The target, the small subunit of 3-isopropylmalate dehydratase from Caldanaerobacter subterraneus subsp. tengcongensis: MQGKAIKYGDNIDTDVIIPARFLNTSDPKELAEHCMEDLDREFKNKVKEGDILVVGENFGCGSSREHAPLAIKASGISCIIAKSFARIFYRNAINIGLPILESREAVDGIEEGDIVSVDVDNGIIRNVTKGTEFKAQPFPEFIKEIIKYGGLINYVREKVR

The starting design, a 63-residue minibinder: PLEKFRELMKTAGPYKEFLRKRNGEGEEDVEDALEAYKNFVKTIFKVFKELGKYDELMRELNQ

Predicted complex (target, then binder):
Amino acid sequence: MQGKAIKYGDNIDTDVIIPARFLNTSDPKELAEHCMEDLDREFKNKVKEGDILVVGENFGCGSSREHAPLAIKASGISCIIAKSFARIFYRNAINIGLPILESREAVDGIEEGDIVSVDVDNGIIRNVTKGTEFKAQPFPEFIKEIIKYGGLINYVREKVR
Amino acid sequence: PLEKFRELMKTAGPYKEFLRKRNGEGEEDVEDALEAYKNFVKTIFKVFKELGKYDELMRELNQ
């Protein structure tokens, strides 16, 4: 996957990602309209399908909100690269098939607007704009399958089917 | 359906352990991993019901 980097900082909590006032809906399109709204009103206007979200420490901290990774995925973000993720956000993102990678070096080596290429299967992050490459921890094969099928319920459907 | 159920159950344990190892060994970390395991198992049964295979599965489990 390849897209433009959209970069923010540390400690972006679930209320920042999708404010509580929008949690009365599960409609992905409505959630996407308000994703990051309280942090950056221009997020919905600058994100394009396939873009890469690059963030700092403890992304998705705060209360558990399954709507948070859903809003990000629905906005068109194809992958999140962070220095670290909060534990509940991490599993919720995997469970909806939103690719996430942890790499401090990648975050430090990517600027807003850089073209970034991600190979989730091998944990390889490339800054195409700068000609640099970074590594992240690869997932076990069954986690890669969960992400590939678009989340936990889809993964289980394919295995029962 | 029993064979497919058993294969999924074999994955649920490693899924829990993957999350536990990433989260750490604290009490909250272990509880979160257990909750993820419970959700995985609930999802398995939900899908068997959704696909109309739950009754067949339950008959095979009772043999």

The site is mostly helical. The binder's first helix covers a largely nonpolar patch around target Tyr90, Phe142 and Ile143. Its second helix runs from target Arg87 and Arg91 to another nonpolar stretch at Leu152, Val156 and Val160. All structures and changes in binding here are computed, not measured. Each step is compared with the incumbent, the best design so far.

What comes of giving the binder phenylalanine in place of Tyr15 and alanine in place of Asp29?

Prediction: The pair scores above the start and becomes the incumbent. In the first helix, Phe15 gives up tyrosine's hydrogen bond to target Asn95 but still lies against Phe142, Ile143 and Ile146. In the second, Ala29 only grazes target Arg87, where aspartate forms a salt bridge. A plain ring may suit its oily neighbors better, but neither swap can be credited alone.

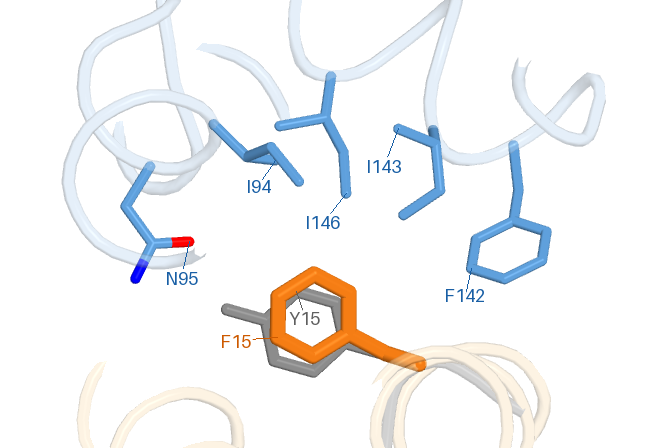
Phenylalanine (orange) in place of Tyr15 (gray), with target Ile94, Asn95, Phe142, Ile143 and Ile146 in blue. In every panel, a dashed line is a polar contact in that particular model; the text goes by what most predictions agree on, which may be fewer bonds.

How does methionine in place of Pro14 fare?

Prediction: The design is predicted to bind better, and the swap is carried forward. Both residues rest on target Phe142, while the binder's neighboring Phe15 trades contact with target Ile146 for Ile94. Methionine's flexible, nonpolar chain may fit the ring better, or removing proline may steady the first helix.

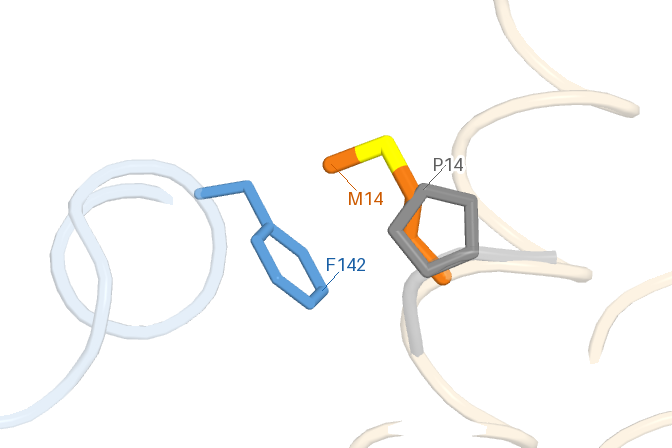
Methionine in place of Pro14, beside target Phe142.

What about valine in place of Ile44, in the second helix?

Prediction: It scores level with the incumbent, so Ile44 stays. Valine is a carbon smaller but still reaches target Val156, which apparently suffices.

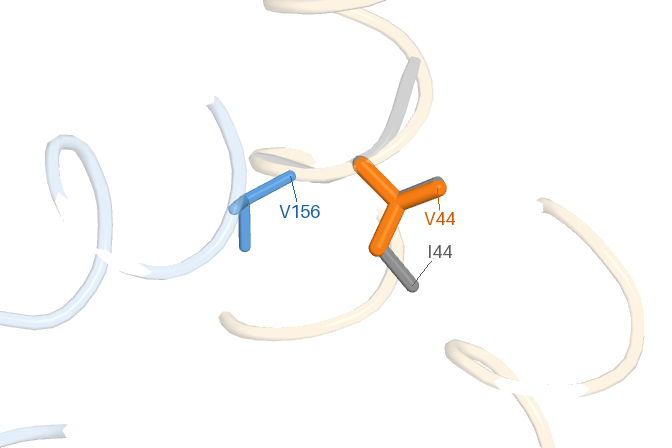
Valine in place of Ile44, beside target Val156.

What does tyrosine in place of Phe18 do?

Prediction: The computed effect is neutral, and Phe18 remains. This first-helix ring keeps its packing with target Tyr90, Pro140 and Ile143, adds a hydrogen bond to Tyr90 and loses touch with Phe139. Gain and loss may cancel.

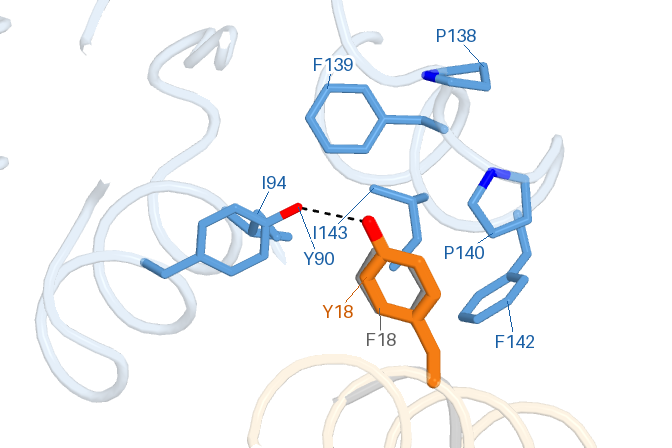
Tyrosine in place of Phe18, among target Tyr90, Phe139, Pro140 and Ile143.

How about serine in place of Arg22, together with alanine in place of Val47?

Prediction: The design scores far below the incumbent and is dropped. In the incumbent, first-helix Arg22 hydrogen-bonds to the backbone of target Phe85, leans on Tyr90 and forms a salt bridge with Glu102. Second-helix Val47 meets target Val156, Arg157 and Val160. The variant cannot be placed reliably, so its contacts are unknown, though shortening both side chains plausibly loosens both helices' hold.

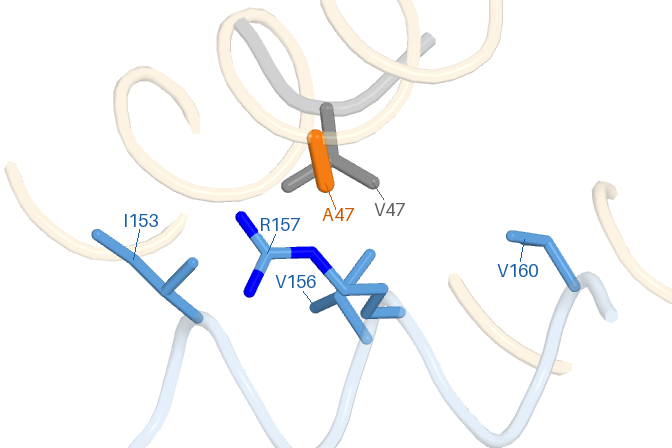
Alanine in place of Val47, with target Ile153, Val156, Arg157 and Val160.

What follows from glycine in place of Phe15 and leucine in place of Phe48?

Prediction: The pair is computed to be unfavorable and is not kept. Phe15 nestles among target Ile94, Phe142 and Ile143, whereas glycine hardly reaches Phe142. Leu48 preserves the contact with target Val160, although binder Val47 loses Val160 and binder Lys46 loses target Ile153. The missing ring at position 15 is the likelier cause, but the swaps are not tested apart.

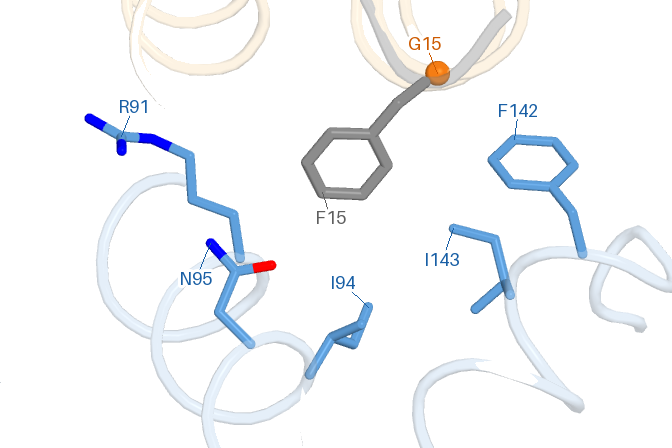
Glycine in place of Phe15, with target Ile94, Phe142 and Ile143.

Where does aspartate in place of Arg22 leave the design?

Prediction: It is predicted to bind worse, so Arg22 stays. The links to target Phe85, Tyr90 and Glu102 vanish, and aspartate finds no lasting partner. Binder Asp32 also shifts its salt bridge from target Arg91 to Arg87. A short, negative side chain seems a poor match for a spot that holds the negative Glu102.

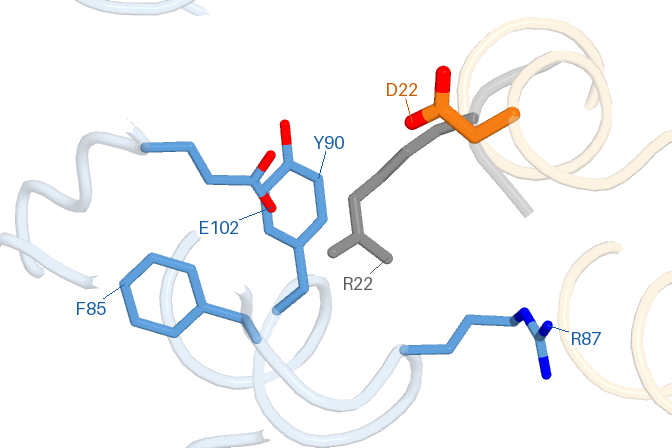
Aspartate in place of Arg22, with target Phe85, Arg87, Tyr90 and Glu102.

And arginine in place of Lys42?

Prediction: Predicted binding is essentially unchanged, and the incumbent stands. Neither side chain at this second-helix position engages the target consistently, and the charge is the same.

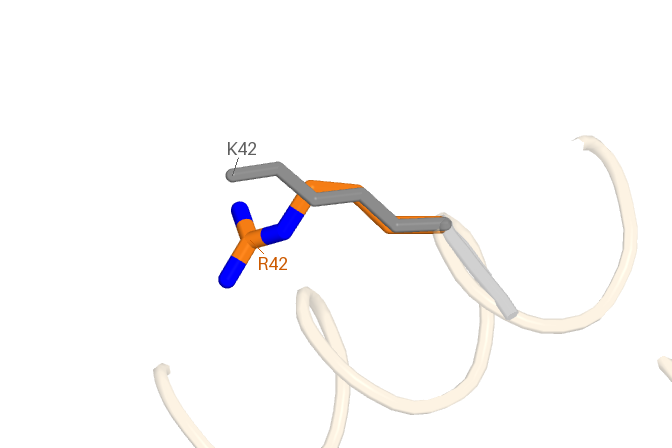
Arginine in place of Lys42, with no target residue near enough to show.

What is the effect of proline in place of Glu28?

Prediction: The two designs score about alike, and Glu28 is retained. Although this second-helix glutamate pairs with target Arg87 in the starting design, it merely brushes it in the incumbent, as does proline. There seems little left to lose.

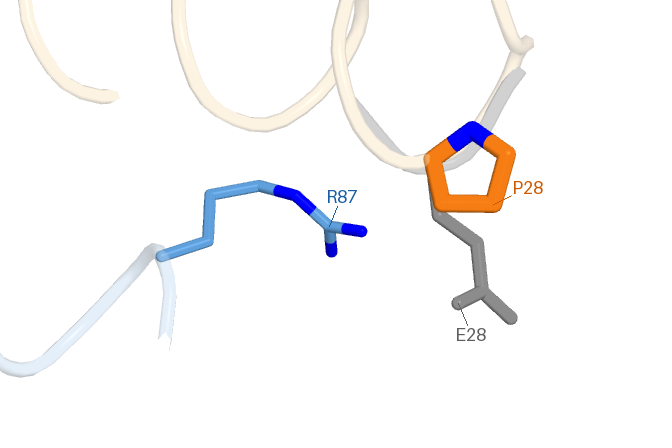
Proline in place of Glu28, near target Arg87.

How do valine in place of Ala29 and glutamine in place of Glu35 compare with the incumbent?

Prediction: They score on a par with it and are set aside. Before and after, position 29 only skims target Arg87, and position 35 target Arg91. A new contact between binder Phe40 and target Tyr155 brings no evident benefit.

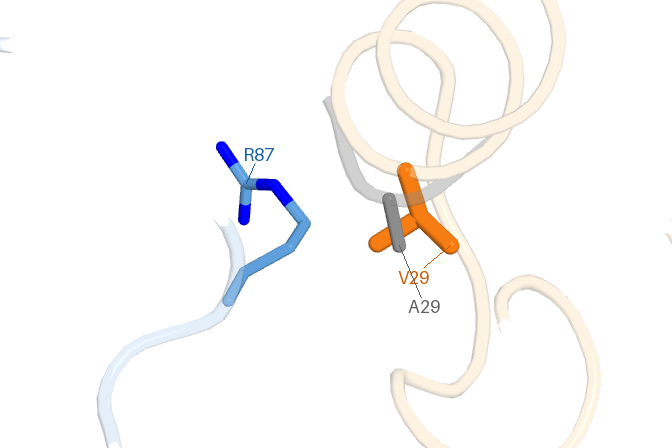
Valine in place of Ala29, near target Arg87.

What if the charge is reversed, with lysine in place of Glu35?

Prediction: The predicted effect is negligible, and Glu35 stays. Binder Phe40 again picks up target Tyr155. Lysine, like glutamate, scarcely meets target Arg91, which may be why its charge matters so little.

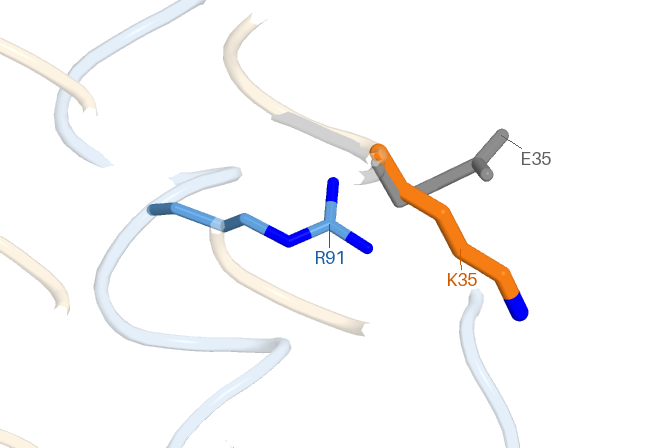
Lysine in place of Glu35, near target Arg91.

What happens with threonine in place of Phe15 and histidine in place of Ile44?

Prediction: The predicted effect is strongly negative, and the pair is discarded. The step removes the ring lying on target Ile94, Phe142 and Ile143 and the aliphatic chain on target Val156. No dependable model of the new complex emerges. More polar residues probably suit these greasy surfaces badly, but the blame cannot be divided.

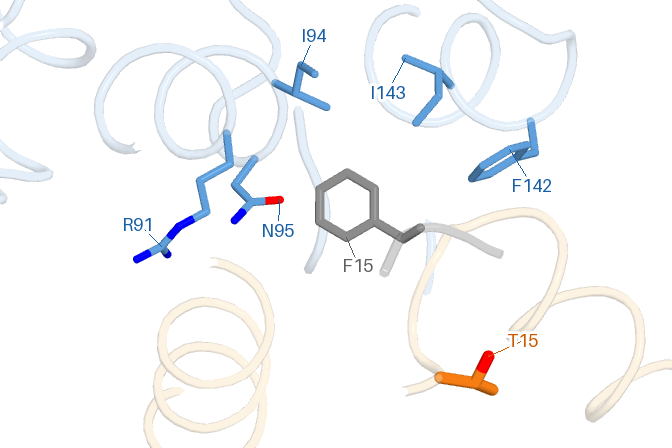
Threonine in place of Phe15, overlaid on the incumbent's pose, with target Ile94, Phe142 and Ile143.

What of histidine in place of Phe18 plus asparagine in place of Asp32?

Prediction: The design is expected to bind about as well as the incumbent, which stays. Like tyrosine earlier, His18 loses target Phe139, hydrogen-bonds to Tyr90 and keeps the remaining packing. Second-helix Asn32 still lies against target Arg87 and Arg91, with a backbone hydrogen bond to Arg91 replacing the salt bridge. The preserved packing may be what counts.

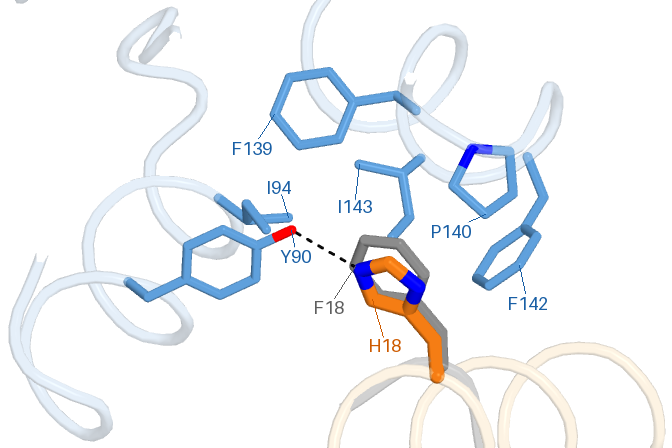
Histidine in place of Phe18, among target Tyr90, Phe139, Pro140 and Ile143.

How does the design respond to isoleucine in place of Asp32?

Prediction: The swap is computed to be neutral and is not adopted. Isoleucine forfeits the salt bridge to target Arg91 but keeps touching Arg87 and Arg91, reaches Ile88 and makes a backbone hydrogen bond to Arg91. Binder Glu35 now pairs with Arg91, binder Ala36 rests against it, and binder Asn23 gains a backbone hydrogen bond with Arg87. These additions may offset the loss.

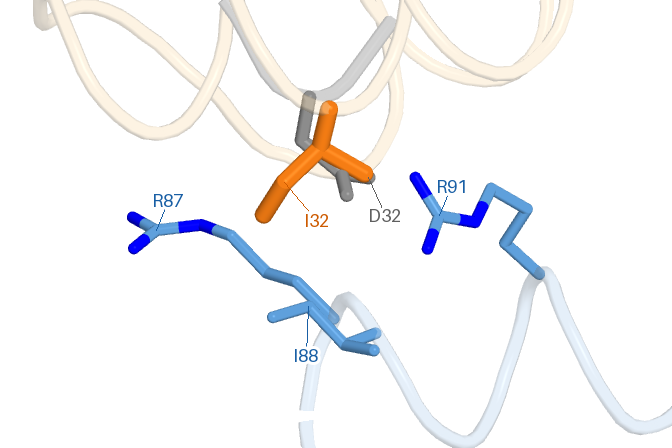
Isoleucine in place of Asp32, with target Arg87, Ile88 and Arg91.

What results from leucine in place of Arg22 and threonine in place of Val47?

Prediction: This step scores below the incumbent, and neither swap is kept. Leucine holds on to target Tyr90 but cannot make arginine's polar links to Phe85 and Glu102. Binder Leu19 also loses target Tyr90, and binder Asp32 loses target Arg91 while gaining Ile88. Thr47 retains valine's contacts, so suspicion falls on position 22, though a hydroxyl beside target Val156 and Val160 could cost something too.

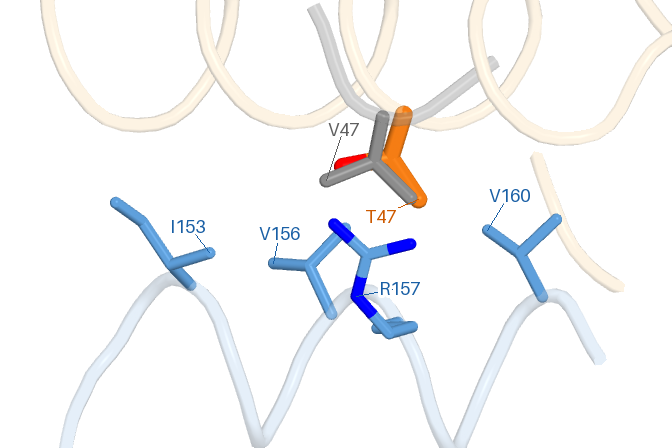
Threonine in place of Val47, with target Ile153, Val156, Arg157 and Val160.

And phenylalanine in place of Ile44?

Prediction: The design is predicted to bind far worse, so Ile44 remains. Both residues touch target Val156, and the contacts do not explain the drop. Since valine is tolerated, the ring may be too bulky for the space.

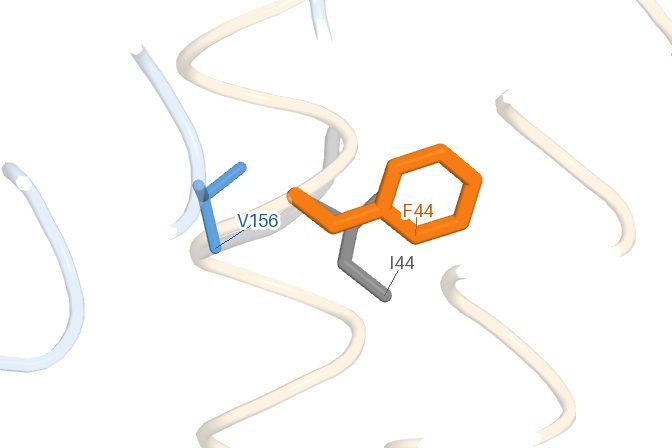
Phenylalanine in place of Ile44, beside target Val156.

The best design overall carries phenylalanine in place of Tyr15, alanine in place of Asp29 and methionine in place of Pro14. It scores far above the start, and its interface is modelled with confidence.

Its sequence: PLEKFRELMKTAGMFKEFLRKRNGEGEEAVEDALEAYKNFVKTIFKVFKELGKYDELMRELNQ

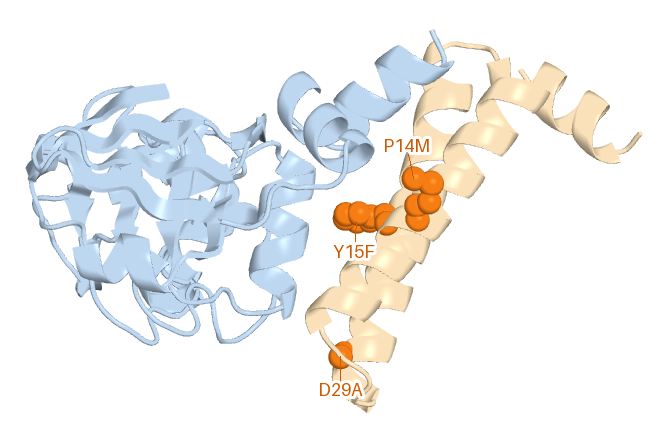
The final complex, with the target pale blue, the binder pale orange, and Met14, Phe15 and Ala29 as orange spheres.

What, then, does this target want from a binder? On the first helix, the predictions favor nonpolar cover for target Phe142 and its neighbors: methionine at binder position 14 and phenylalanine at 15, the latter introduced only together with Ala29. Position 18 accepts each aromatic ring tried. Position 22 does best with arginine, whose length and charge let it reach the target's Phe85 backbone and Glu102.

On the second helix, the predictions favor isoleucine or valine at 44 against target Val156. Val47 is prudent to keep, although it is never tested alone. Position 32 tolerates losing its charge where packing persists, and swaps at the peripheral positions 28, 35 and 42 make little difference. The computed results argue against acid at 22 and a bulky ring at 44 and, less directly because the swaps come in pairs, against other replacements for Arg22, histidine at 44, and small or polar residues at 15.